# Changing a minibinder against a Rhodobacterales acetyltransferase

The target is a GNAT family acetyltransferase from Rhodobacterales.

Target sequence: MSGKFPEITTERLYMHVGRIEDLDELDAYFTTEESRYVGGPRSRSATFDALCAGVGHWYLRGFGMWILNSRDDGTQVGIAGFSQPDGWPEPELTWVVYDQFSGQGIATEAVAACRRAAARHLGIKTPISLLRPEHLPLIKMVERMGASRVADMDLPEIGPIPAWRFPEPETNGNA

Starting binder: SIRDKQRRGGALLVDLLKDNGVNTEGAVVFAYEEDDEVGFAVPLDMDQIDMSEEEIEELVRELKEEVLRELE

Predicted starting complex, target first:
């Protein structure tokens, strides 16, 4: 079995599965209050464990989260991809773009790339995203991309969580 | 390495698509490994592409061949 995972290149982003060299910039983000909506703040040790789990998710499920690097200078700007913990009914499309890079269309570019690549090559055609109802900018973003509110996703030990479903992306079928 | 070819090939293919007039906001290059070789796919957002499906498929095929030659 190959140890290589798929990667995505877009106009501005290089999206790759995490590796040890990504830890410093992840740590810099996850030690701040900015990370509170994505499991932070957390110690460097906890972030290392999460990085390991992210890579393990790729091995166990064949899909996962990508680290986002700017193609301009290699700076880590966020994370995006698919997560399906044990017992979840289907994968969640999820992302974070670090605050200093927000407002530049990076999240939209990353999410669109995730959707197109996954539909074509990972078997994930109509993913959901779990969004807090009060996060109106994120809701507006996904709705502009064609997602619509659906029934809450019922998660083990957590219960129902609000969900938006993306339609299948339009692609040209190239391999 | 395969990883090196994925990164280099992906960047080259995006840039070649741009140089050939494809709207790069709709251009996504998926790089993968199969049988110890690197492969590429270009799952485009057709809503953002000014070319016919036939034209873009032909262009993408030609550019993928060029990229693979460059990576040898």

All structures and shifts in binding described here come from computation, not measurement.

## 1. L44S/V60I

L44S/V60I is predicted to impair binding. Binder Leu44 rests against target Asn172 from a loop, and the smaller serine gives that up. Position 60, in the second helix, has no steady target contact as valine or isoleucine. The binder also shifts, trading several contacts, including its Gln6 hydrogen bond to target Phe5. The starting design stays as the current lead.

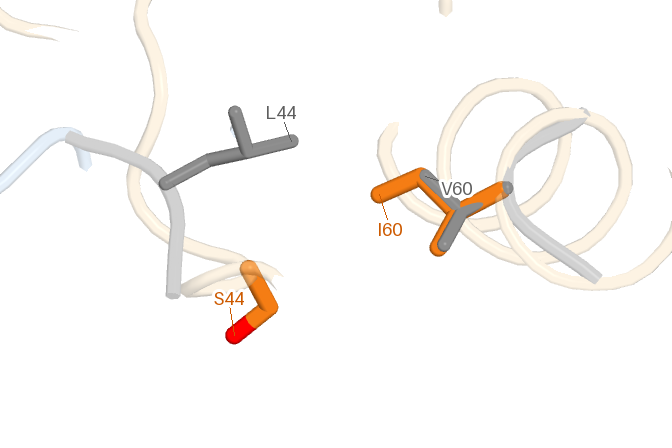
L44S/V60I with the old binder laid onto the new pose; close-ups show old side chains in gray, new ones in orange and target residues, when near enough, in blue. Here and below, any dashes link polar atoms that lie close in one sampled model; the discussion ignores those that don't recur across predictions.

## 2. E25R/V60H

Expect E25R/V60H to hurt badly. Binder Glu25, in a loop, only grazes target Glu11 and Arg116, and Val60 has no steady partner. The mutant cannot be placed confidently on the target. Arginine might repel Arg116, or histidine might disturb the binder's fold, but the two effects cannot be separated. Both changes are dropped.

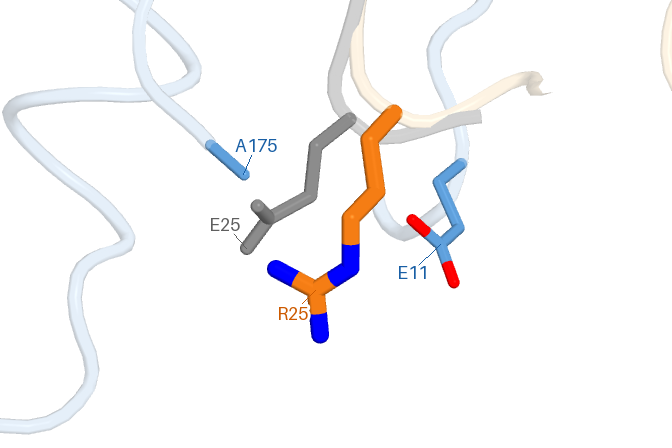
E25R with target Glu11 and Ala175.

## 3. L44S

On its own, L44S is predicted to impair binding severely. The current lead has leucine against target Asn172, whereas this mutant has no reliable pose. Leucine's nonpolar bulk may support the contact or the binder loop itself. The contacts do not explain why serine fares less badly alongside V60I. Leu44 stays.

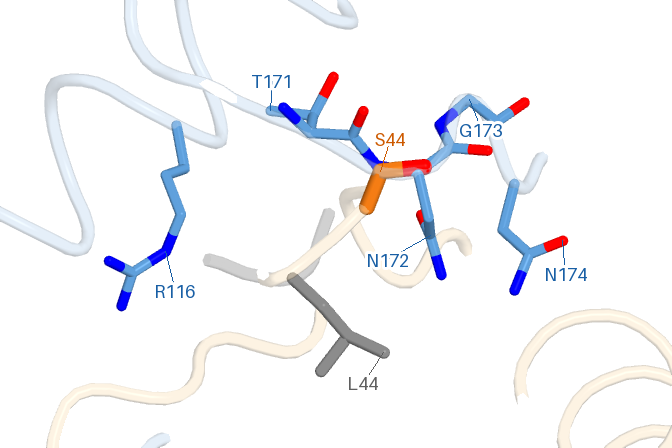
L44S laid onto the earlier design's pose, with target Arg116 and Thr171 through Asn174.

## 4. V42Y

V42Y is expected to hurt a great deal. Binder Val42, in the second strand, only brushes target Asn172, yet tyrosine leaves the binding pose uncertain. So light a contact hardly accounts for this, and the valine may matter more for the binder's own packing. It is kept.

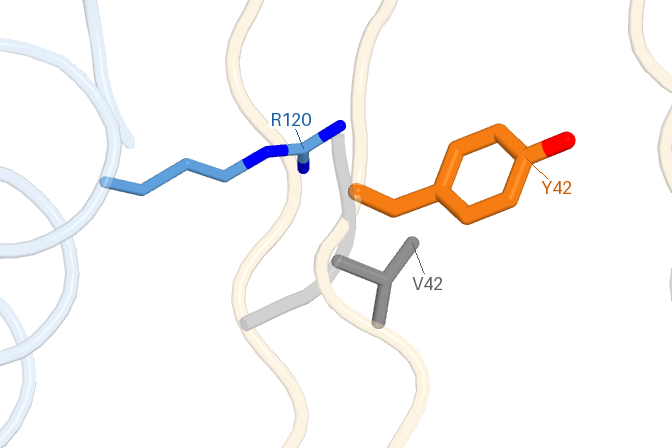
V42Y with target Arg120.

## 5. V60L

With V60L, predicted binding is essentially unchanged. Leucine just reaches target Asn172, where valine has no steady contact, and binder Lys18 gains a salt bridge to target Glu11. This helix position appears to tolerate a similar nonpolar side chain without benefit, so the current lead stands.

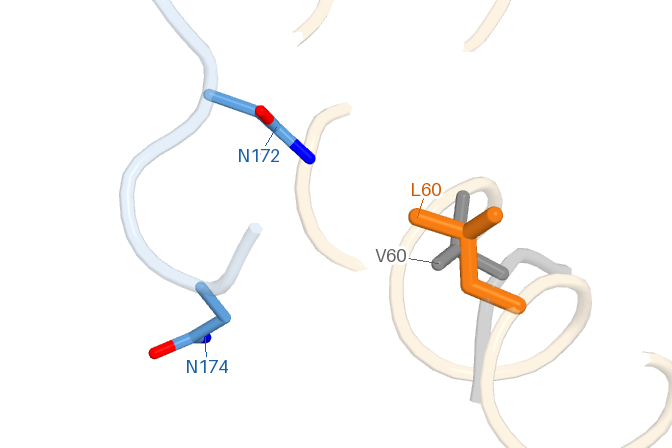
V60L with target Asn172 and Asn174.

## 6. A31D

A31D is predicted to impair binding sharply. Binder Ala31, in the first strand, hydrogen-bonds backbone to backbone with target Glu7, helping pair the two proteins' strands. With aspartate, no convincing pose emerges. Aspartate is a poor strand former and would put negative charge near that glutamate, either of which could upset the pairing. Ala31 remains.

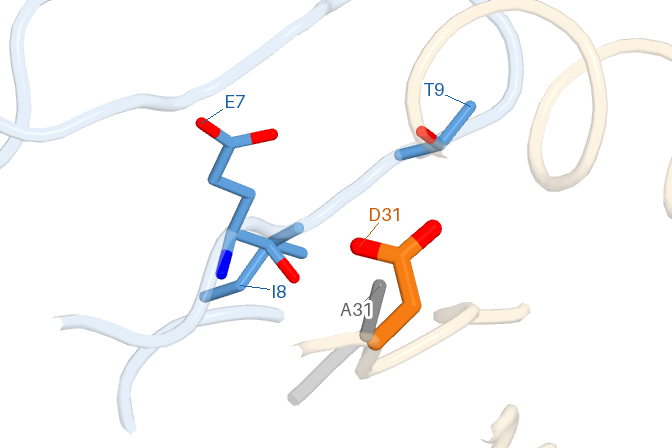
A31D with target Glu7, Ile8 and Thr9.

## 7. V42T/K64E

A large predicted loss of binding follows V42T/K64E. Binder Val42 and Lys64, the latter in the second helix, make only glancing contact with target Asn172 and Ala175, respectively. The mutant has no dependable pose. Threonine adds polarity at valine's size, while glutamate reverses a charge near the target's C-terminus. Either could be responsible, and neither is kept.

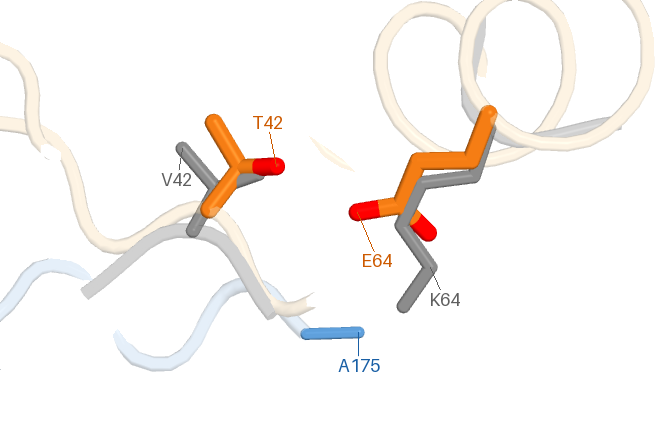
V42T/K64E with target Ala175.

## 8. A27N/F30Y

A27N/F30Y is predicted to improve binding. In the binder's first strand, Tyr30 lies against target Pro6, Ala117 and His121 just as phenylalanine does, keeping the ring and adding a hydroxyl. Loop position 27 still skims target Thr9, Thr10 and Glu11, with asparagine also grazing Arg116.

Elsewhere, binder Arg3 gains a salt bridge to target Glu7 and binder Val28 meets target Arg116, while binder Thr24 and Ala41 lose contacts. Neither change can take sole credit. The pair becomes the current lead.

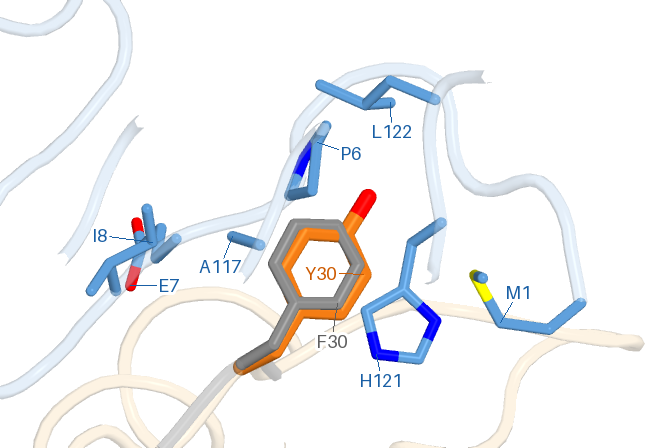
F30Y with target residues including Pro6, Ala117 and His121.

## 9. Q6M

Q6M is expected to help. Binder Gln6, in the first helix, hydrogen-bonds to the backbone of target Phe5 and leans on Glu7. Methionine gives up that bond but lies against both Pro6 and Glu7, and the binder's Arg3 salt bridge disappears. A flexible nonpolar chain seems to suit this surface well enough to outweigh both losses. Met6 joins the current lead.

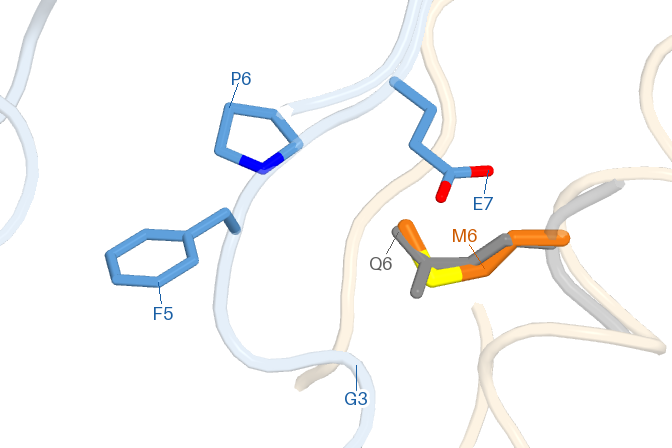
Q6M with target Gly3, Phe5, Pro6 and Glu7.

## 10. Q48L

The prediction for Q48L is that it impairs binding. This binder loop position has no steady target contact with either side chain. Binder Val28 loses target Arg116, while binder Asp45 gains contact with it and binder Val42 gains a backbone hydrogen bond to target Asn172. These indirect shifts offer no clear explanation. Gln48 is retained.

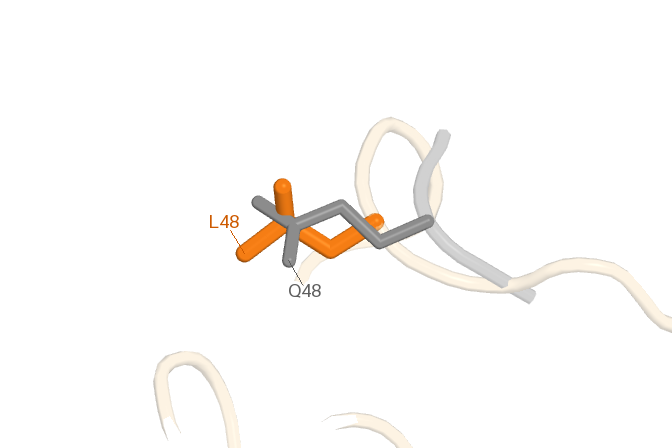
Q48L, with no target residue near enough to draw.

## 11. A11T/P43Y

A11T/P43Y is predicted to improve binding. Position 11, in the binder's first helix, only brushes target Thr9 and Arg71 before and after. Binder Pro43, in the second strand, sits against target Arg116 and Arg120, with a backbone hydrogen bond to Arg116. Tyrosine instead covers Arg120, His121 and Gly173 and hydrogen-bonds to His121.

A broad ring with a polar tip plausibly suits this partly polar patch, though neither change is tried alone. Binder Val14 also moves from target Thr10 to Arg71, and binder Met6 loses target Pro6. Both changes enter the current lead.

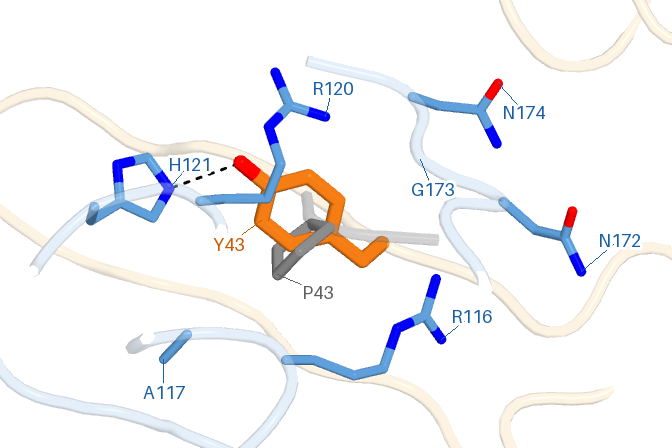
P43Y with target residues including Arg116, Arg120, His121 and Gly173.

## 12. A31L/E33K

A31L/E33K is expected to hurt considerably. Binder Ala31 pairs with the backbone of target Glu7, and Glu33, along the same strand, grazes target Gly3 and Lys4. The mutant yields no trustworthy pose. Leucine may crowd the pairing, or lysine may repel Lys4. Together with A31D, this hints that position 31 prefers a small, neutral residue. The current lead is unchanged.

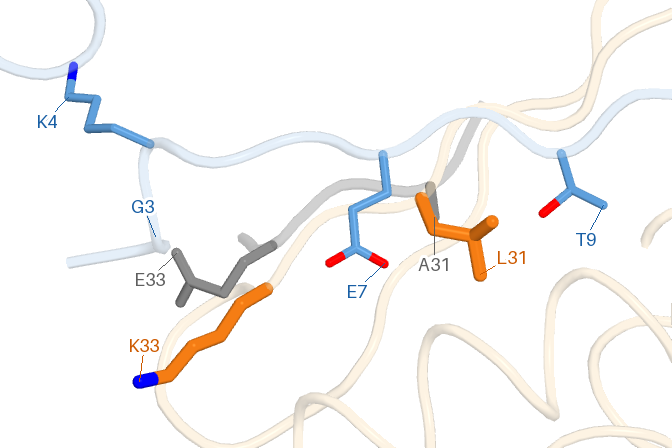
A31L/E33K with target Gly3, Lys4, Glu7 and Thr9.

## 13. M46S

Binding is predicted to suffer with M46S. In the current lead, the binder's loop residue Met46 lightly touches target Asn172 and Asn174. Serine sits against Asn172 and hydrogen-bonds to it, but binder Asn27 loses its contact with target Thr10 and its bond to the Glu11 backbone. A new hydrogen bond does not guarantee a better design, and the cause here is unclear. Met46 stays.

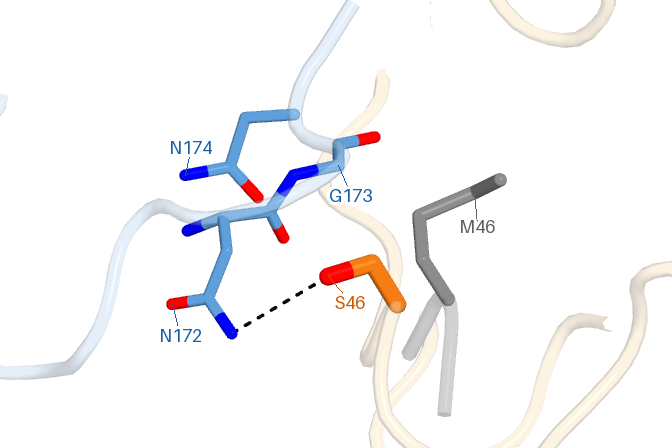
M46S with target Asn172, Gly173 and Asn174.

## 14. N27A

Restoring alanine with N27A is expected to help. Binder Asn27 rests on target Thr10 and hydrogen-bonds to the Glu11 backbone, whereas alanine only skims that region. Binder Lys18 now lies against target Glu11, and binder Leu44 gains a backbone hydrogen bond to target Asn172, although binder Val28 loses target Arg116.

The smaller residue may let the binder settle better overall. This also suggests that F30Y drove the gain in mutant 8, though the background has since changed. This mutant becomes the current lead.

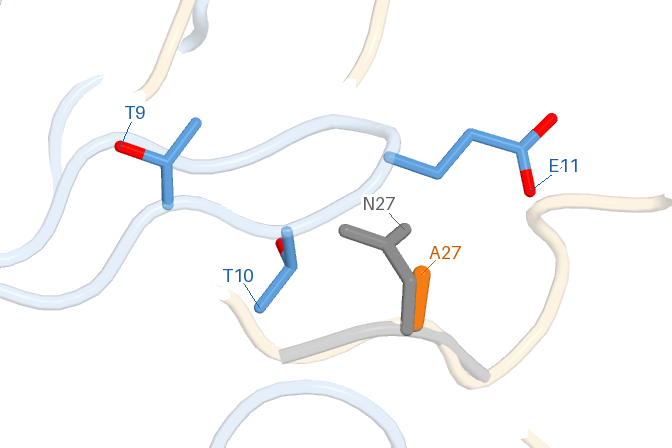
N27A with target Thr9, Thr10 and Glu11.

## 15. K18E/L44N

K18E/L44N is predicted to impair binding greatly. Binder Lys18, in the first helix, lies against target Glu11 and near the like-charged Arg71. Glutamate has no steady contact, perhaps because Glu11 repels it, and binder Glu25 also loses its backbone bond to Glu11. Binder Asn44 keeps leucine's backbone hydrogen bonds to target Arg116 and Asn172, although L44S suggests that losing leucine could itself be costly. Blame cannot be divided, and both changes are discarded.

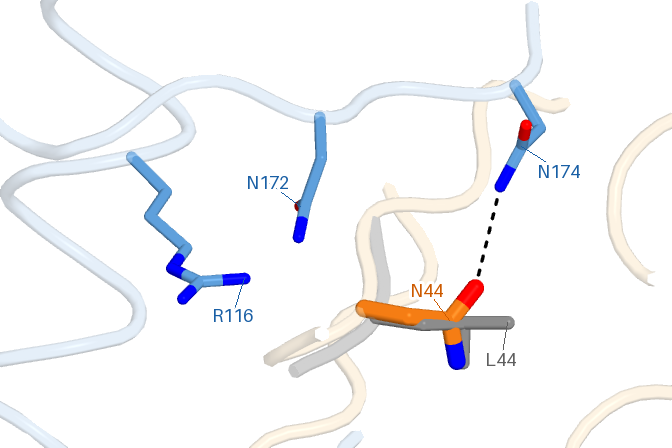
L44N with target Arg116, Asn172 and Asn174.

## What this target favors

The best design is mutant 14, carrying Q6M/A11T/F30Y/P43Y. It has a confidently modelled interface and is predicted to bind far better than the start.

Final binder: SIRDKMRRGGTLLVDLLKDNGVNTEGAVVYAYEEDDEVGFAVYLDMDQIDMSEEEIEELVRELKEEVLRELE

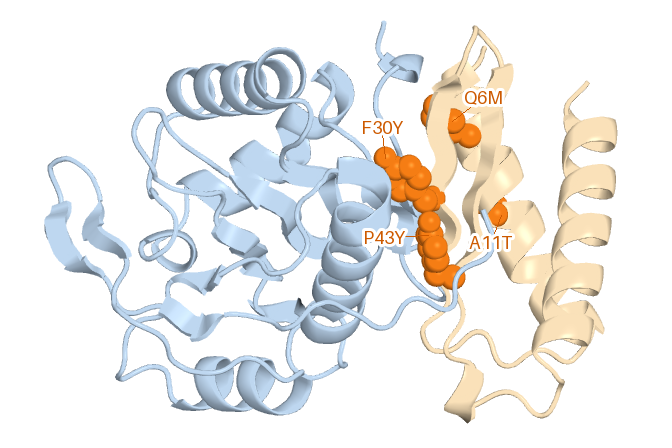
The final complex, with the target pale blue, the binder pale orange and side chains that differ from the start as orange spheres.

The predictions favor preserving the strand pairing of binder Val29 and Ala31 with target Thr9 and Glu7, with position 31 kept small and neutral. Aromatic rings appear to suit the surface around target His121: binder Tyr30 also covers Pro6 and Ala117, and binder Tyr43 covers Arg116 and Arg120. Both tyrosines arrive with another change, so their individual value is inferred.

In the binder's first helix, the favored design has nonpolar Met6 against target Glu7, Val14 against target Thr9, acidic Asp15 bridging to target Arg71, and basic Lys18 beside target Glu11. In its loops, the predictions prefer small Ala27, nonpolar Leu44 and Met46 near target Asn172, and polar Gln48.

They argue against aspartate at binder position 31, tyrosine at 42 and serine at 44 or 46. Charge reversals at 18, 25, 33 and 64 also deserve caution, although each fares poorly only as part of a pair.